# Side-chain swaps in a minibinder against a DUF2141 protein

The target is a DUF2141 domain-containing protein from Bacteroidota.

Target sequence: MKTITTIIALLLFVNFTQAQETNTGKTITVKINNIANNNGQILVSLNNEATFMKGKGIQNLKSTIENGSVILTFKNVEPGIYAIIAFHDENSNNQMDFETNGIPKESYGASNNDMSFGPPQFNTAKFQVRDEDVALNIKL

Starting binder: MSIDELVELFLRAVEEGAPPDVVERVWRELDEEFRRAAELEDDVEIAILGFMIKWKYFEWRRRNQ

Predicted starting complex, target first:
Amino acid sequence: MKTITTIIALLLFVNFTQAQETNTGKTITVKINNIANNNGQILVSLNNEATFMKGKGIQNLKSTIENGSVILTFKNVEPGIYAIIAFHDENSNNQMDFETNGIPKESYGASNNDMSFGPPQFNTAKFQVRDEDVALNIKL
Amino acid sequence: MSIDELVELFLRAVEEGAPPDVVERVWRELDEEFRRAAELEDDVEIAILGFMIKWKYFEWRRRNQ
Repeated sequence: MKTITTIIALLLFVNFTQAQETNTGKTITVKINNIANNNGQILVSLNNEATFMKGKGIQNLKSTIENGSVILTFKNVEPGIYAIIAFHDENSNNQMDFETNGIPKESYGASNNDMSFGPPQFNTAKFQVRDEDVALNIKL
Repeated sequence: MSIDELVELFLRAVEEGAPPDVVERVWRELDEEFRRAAELEDDVEIAILGFMIKWKYFEWRRRNQ
């Protein structure tokens, strides 16, 4: 048995294994600018229709704020329809503060930046992930 | 009961129109669990869940007062 033949077979096998990494999802990059102050943190939640406004998202990220802005990236996102909600937790207590009348004190926003009064709606916030990475801006 | 189980209970109680005292009781237990988790862990998923559920509680409270 020739040693060269064995080495070639092992190299080919390794190459097939490495080629199997083609099923990675897409990235969604979220940019939030002109944040009112640099206090606390920004929380972002990636949702589908089933999770939207019902709890935690399918992916959830947080970041500190630099110079009134943040950039957050969701990775390994499969093709589909999604919506993103972002919150400014200004005092880093990991809780939303509310006025006594029940209106949120902290700023929030959603994908597509709908300016309607009231909680974000999936049908207005939704966007599609297909065969390319996505970049979007959210206003708080 | 876990935070996830309490959340499911709360959301179902609100959706099905449970008596206000039942919703308030579930909410008080859930709010305590969120405060405890916030003190013990820096967990973004728990924080976001807390934000969403607290928002739903206050929306429910406005409709029922």

All structures and binding outcomes here come from prediction, and none has been measured.

## The front and middle of helix 3

The first mutant, F51W, leaves predicted binding about the same. The binder's Phe51 rests against the target's Phe87 and Met96, and tryptophan also reaches Asp89 and Gln95. That wider footprint brings no evident benefit, so the starting design stays.

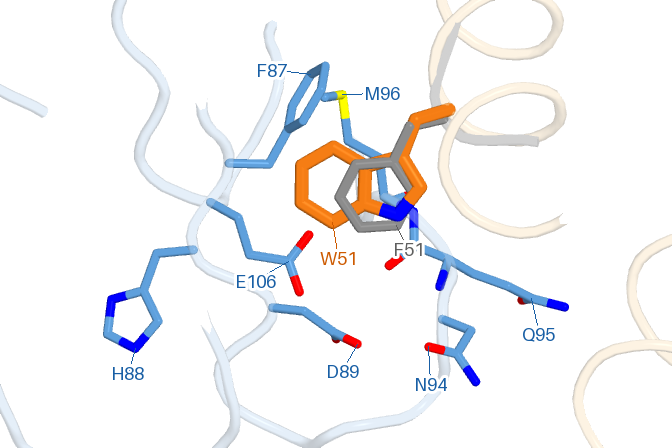
F51W, with the old side chain in gray, the new in orange, and target residues including Phe87 and Met96 in blue. Each close-up shows one of several predicted models, with close polar atoms joined by dashes; the discussion ignores those that don't recur across predictions.

A47S also makes little difference to the modelled interface. Serine keeps alanine's contact with the target's Asn94 and adds a hydrogen bond to its backbone, perhaps merely replacing one to water. Alanine is retained.

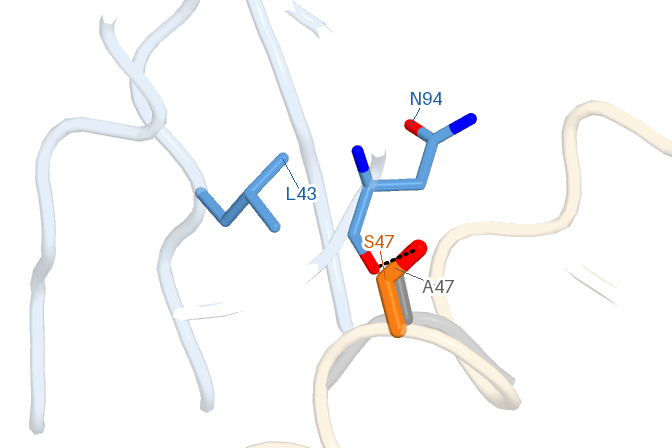
A47S beside the target's Leu43 and Asn94.

E45Y is predicted to impair binding and is dropped. The binder's Glu45 forms a salt bridge with the target's Lys56 and touches Asn60. Tyrosine lies against the target's Gly55 and Lys56 but has no charge to offer, which probably explains the loss.

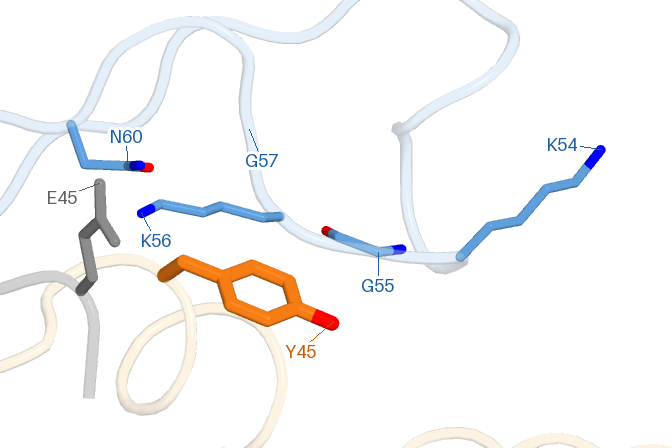
E45Y near the target's Gly55, Lys56 and Asn60.

Pairing A38Y in helix 2 with A47N leaves predicted binding essentially unchanged, and neither is kept. Where alanine only grazed the target's Asn93 and Asn94, tyrosine leans on Gln95, while the new asparagine hydrogen-bonds to Asn94. Elsewhere, the binder's Arg61 loses its hydrogen bond to the backbone of the target's Thr100.

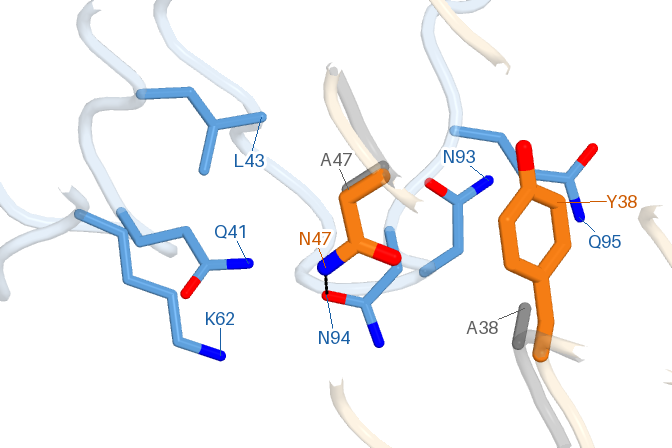
A38Y and A47N around the target's Asn93, Asn94 and Gln95.

## The hydrophobic patch around the target's Met96

W55F with F58Y is predicted to bind about as well as the starting design, which remains in place. Phenylalanine keeps most of tryptophan's target partners, including Met53, Tyr108 and Pro120, but trades Phe98 for Met96. Tyrosine at 58 stays on the target's Phe98 and leaves Gly102. These aromatic exchanges seem tolerated together.

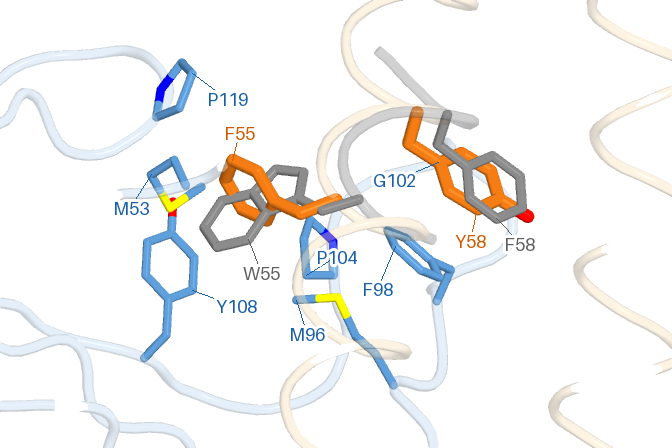
W55F and F58Y among the target's Met53, Met96, Phe98 and Tyr108.

Combining F51W with W55M is predicted to stabilize the complex, making this the best design so far. The binder's Trp51 adds the target's Asp89, Gln95 and Glu106 to phenylalanine's contacts. Methionine keeps the target's Met53 and Tyr108 but shifts from Phe98 and the nearby prolines toward Phe87 and Met96. Since F51W alone changes little, methionine appears to matter, by itself or in partnership: a flexible chain may fit beside the indole better than another large ring. A salt bridge also appears between the binder's Asp4 and the target's Lys56.

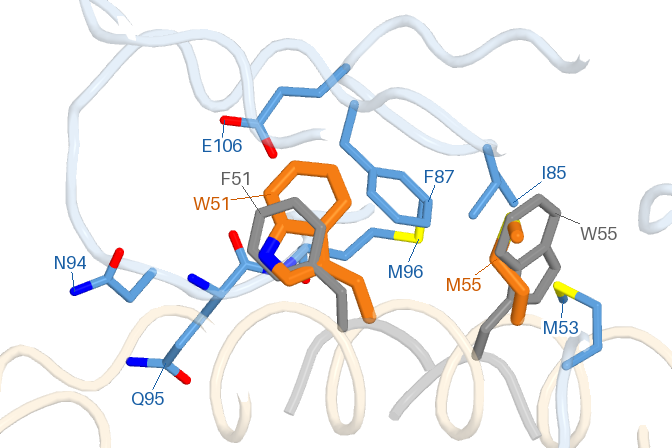
F51W and W55M with the target's Met53, Phe87, Met96 and Glu106.

## Along helix 3 and the facing loops

With L49F, the modelled interface deteriorates, so leucine stays. The binder's Leu49 touches the target's Gly55 and Lys56, whereas phenylalanine touches only Gly55. The salt bridge from the binder's Asp4 also disappears, suggesting a poorer fit around that target lysine.

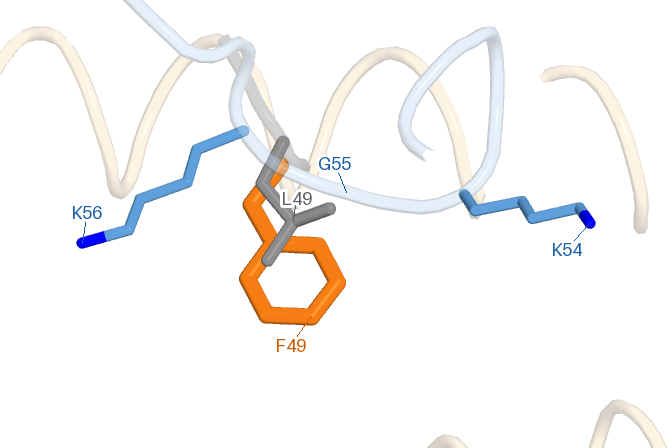
L49F facing the target's Lys54, Gly55 and Lys56.

V44W with K56Y has no appreciable effect on predicted binding and is set aside. Tryptophan adds the target's Leu61 to valine's contacts with Asn60 and Lys62, and tyrosine sits on the target's Met53 as lysine did. The binder's Asp4 and Asp42 lose their salt bridges while its Asp43 gains one, so the changes may cancel.

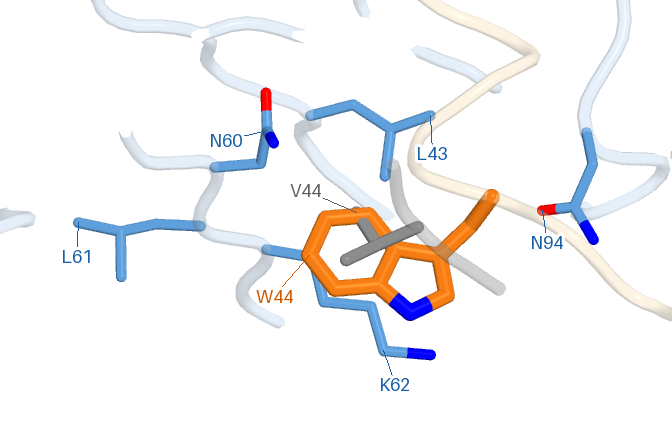
V44W alongside the target's Asn60, Leu61 and Lys62.

The mutant carrying F58Q and E59M is predicted to bind more weakly and is discarded. Both positions, late in helix 3, keep their target partners, Phe98 and Pro119 respectively. Glutamine may be a poorer match for an aromatic ring, and some packing is lost elsewhere, but neither swap can be blamed individually.

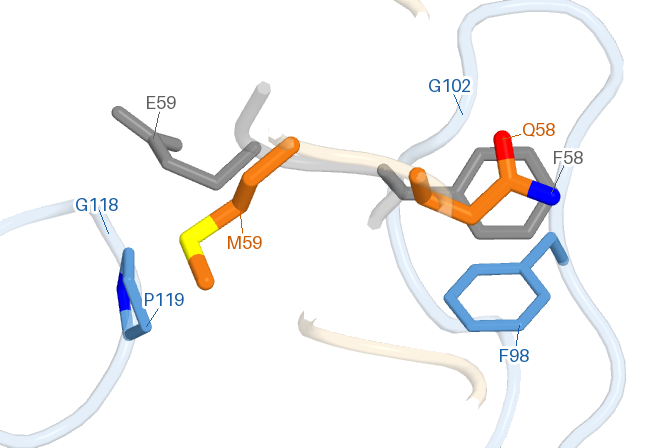
F58Q and E59M near the target's Phe98 and Pro119.

For L49W, predicted binding is level with the best design so far, and leucine again stays. Unlike phenylalanine, tryptophan holds on to both Gly55 and Lys56 of the target, and it hydrogen-bonds to the backbone of Lys54. Bulk alone therefore seems unlikely to explain the L49F result.

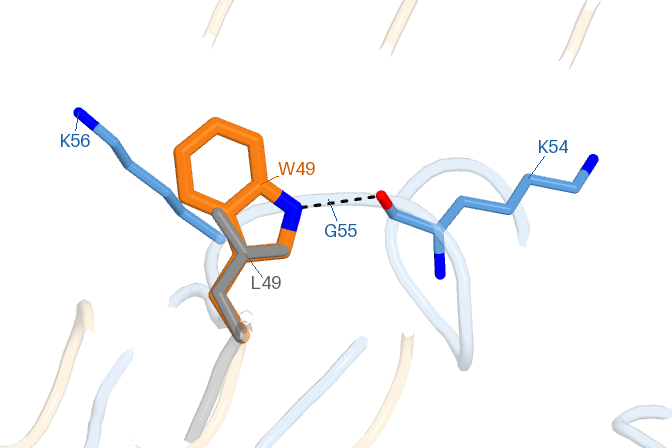
L49W beside the target's Lys54, Gly55 and Lys56.

I53M is predicted to improve binding and is carried forward. The binder's Ile53 only brushes the target's Met53 and Lys54, whereas methionine settles against Lys54. Its longer, unbranched chain plausibly reaches the lysine's hydrocarbon stem more easily. The binder's Val44 and Ile48 also pick up the target's Leu43 and Phe87, respectively.

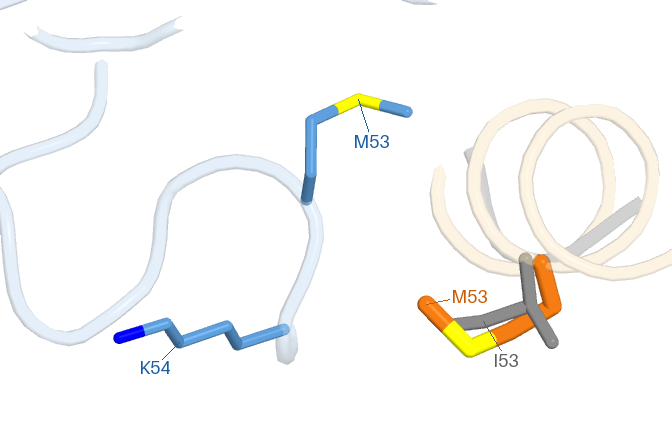
I53M with the target's Met53 and Lys54.

## Helix 2 and the connecting loop

A38Y with A47H leaves the modelled interface no better or worse, and both alanines remain. Tyrosine keeps the target's Gln95 but gives up Asn94, while histidine adds a hydrogen bond to the Asn94 backbone. As with serine and asparagine, a polar contact from position 47 brings no visible gain.

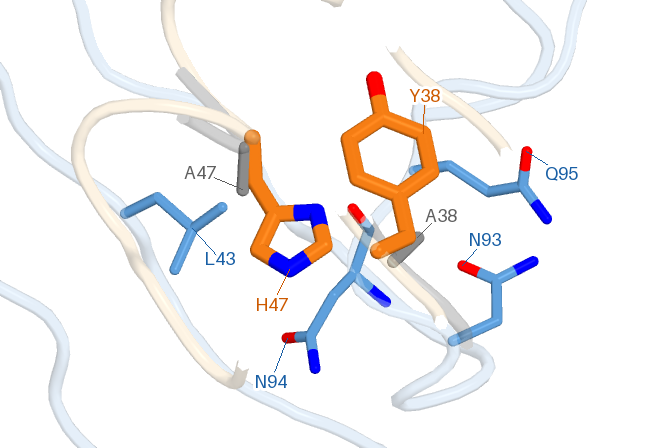
A38Y and A47H near the target's Asn93, Asn94 and Gln95.

Predicted binding holds steady with D42E, which is not adopted. The binder's Asp42, in the loop before helix 3, makes a salt bridge with the target's Lys62 and a hydrogen bond to Asn94. Glutamate makes no lasting contact, so these interactions appear dispensable.

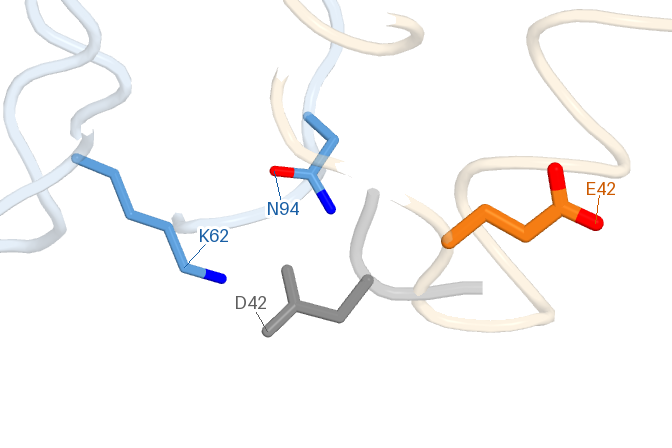
D42E beside the target's Lys62 and Asn94.

D42W is predicted to destabilize the complex severely and is rejected. Tryptophan lies against the target's Lys62 and Asn94, keeping the hydrogen bond but not the salt bridge. Given the glutamate result, that missing bridge is an insufficient explanation. A bulky, uncharged ring may instead disturb how the binder sits: its Ala38 parts from the target's Asn94 and Gln95, and its Asp4 from the target's Lys56.

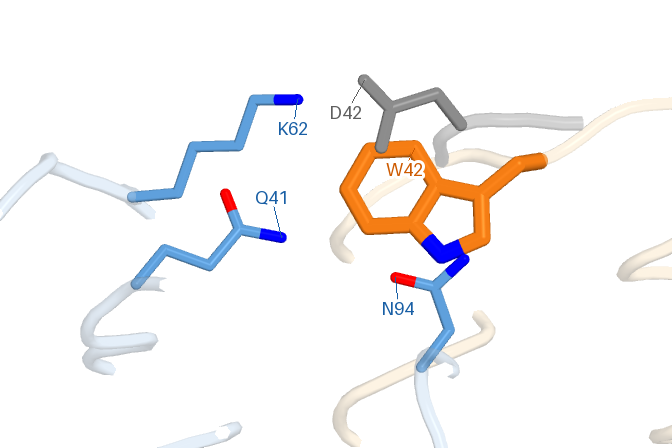
D42W with the target's Gln41, Lys62 and Asn94.

## Around the target's Met53

Predicted binding is weaker with M55F, so methionine is kept. The ring gains the target's Phe98, Pro104, Gly118 and Pro119 but abandons Phe87 and Met96. With Trp51 on the binder, filling the space by those last two residues seems more valuable than spreading across the loops.

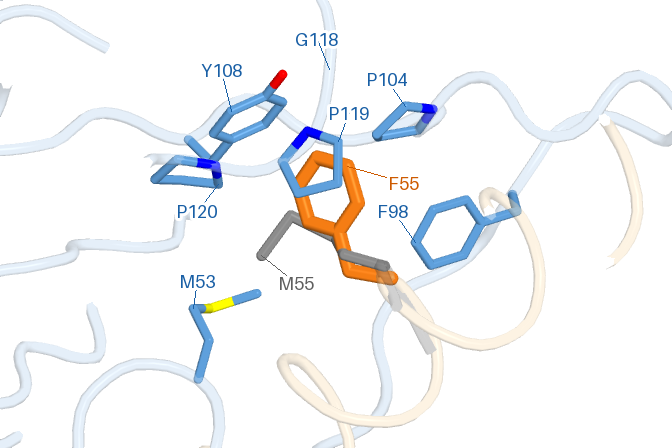
M55F among the target's Met53, Phe98, Pro104, Tyr108 and Pro119.

The K56Q mutant is predicted to bind more tightly, and the swap is kept. The binder's Lys56 simply rests on the target's Met53, whereas glutamine hydrogen-bonds to that residue's backbone. Removing a positive charge near the target's Lys54 and Lys56 might also help, although uncharged tyrosine gave no gain alongside V44W.

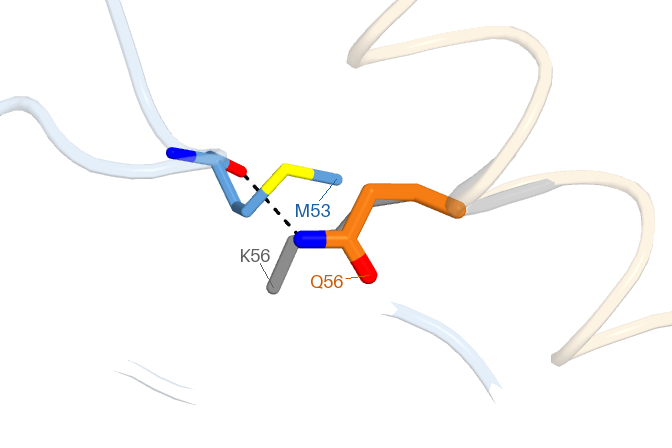
K56Q next to the target's Met53.

## What the target wants from a binder

The best design overall carries F51W, I53M, W55M and K56Q, and its predicted binding is far stronger than the starting design's.

Final binder: MSIDELVELFLRAVEEGAPPDVVERVWRELDEEFRRAAELEDDVEIAILGWMMKMQYFEWRRRNQ

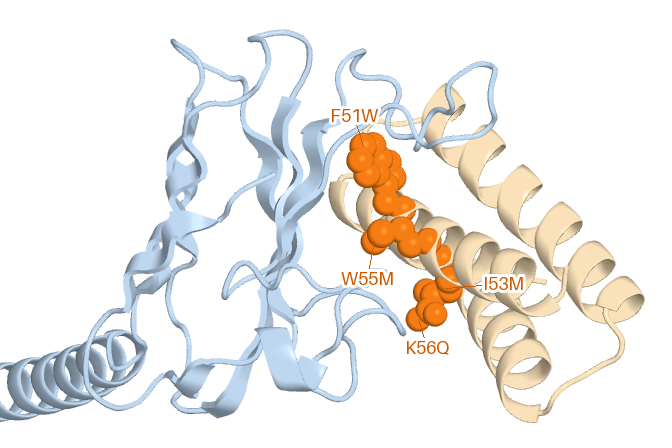
The whole final complex, with the target in pale blue, the binder in pale orange, and side chains that differ from the start as orange spheres.

The predictions favor an interface carried by the binder's helix 3. At its hydrophobic center, Ile48 lies across the target's strands, while tryptophan at 51 and a flexible methionine at 55 together cover the target's Phe87 and Met96. The target's Met53–Lys56 loop suits methionine at binder position 53, a hydrogen-bonding glutamine at 56, leucine or tryptophan at 49, and acidic side chains at 4 and 45 to pair with the target's Lys56.

On the binder, the models disfavor tyrosine at 45, phenylalanine at 49, phenylalanine at 55 beside Trp51, and the combination of F58Q and E59M. Above all, they disfavor tryptophan at 42, where either acidic residue serves. Alanine appears sufficient at 38 and 47, where the larger or more polar side chains tried leave predicted binding unchanged.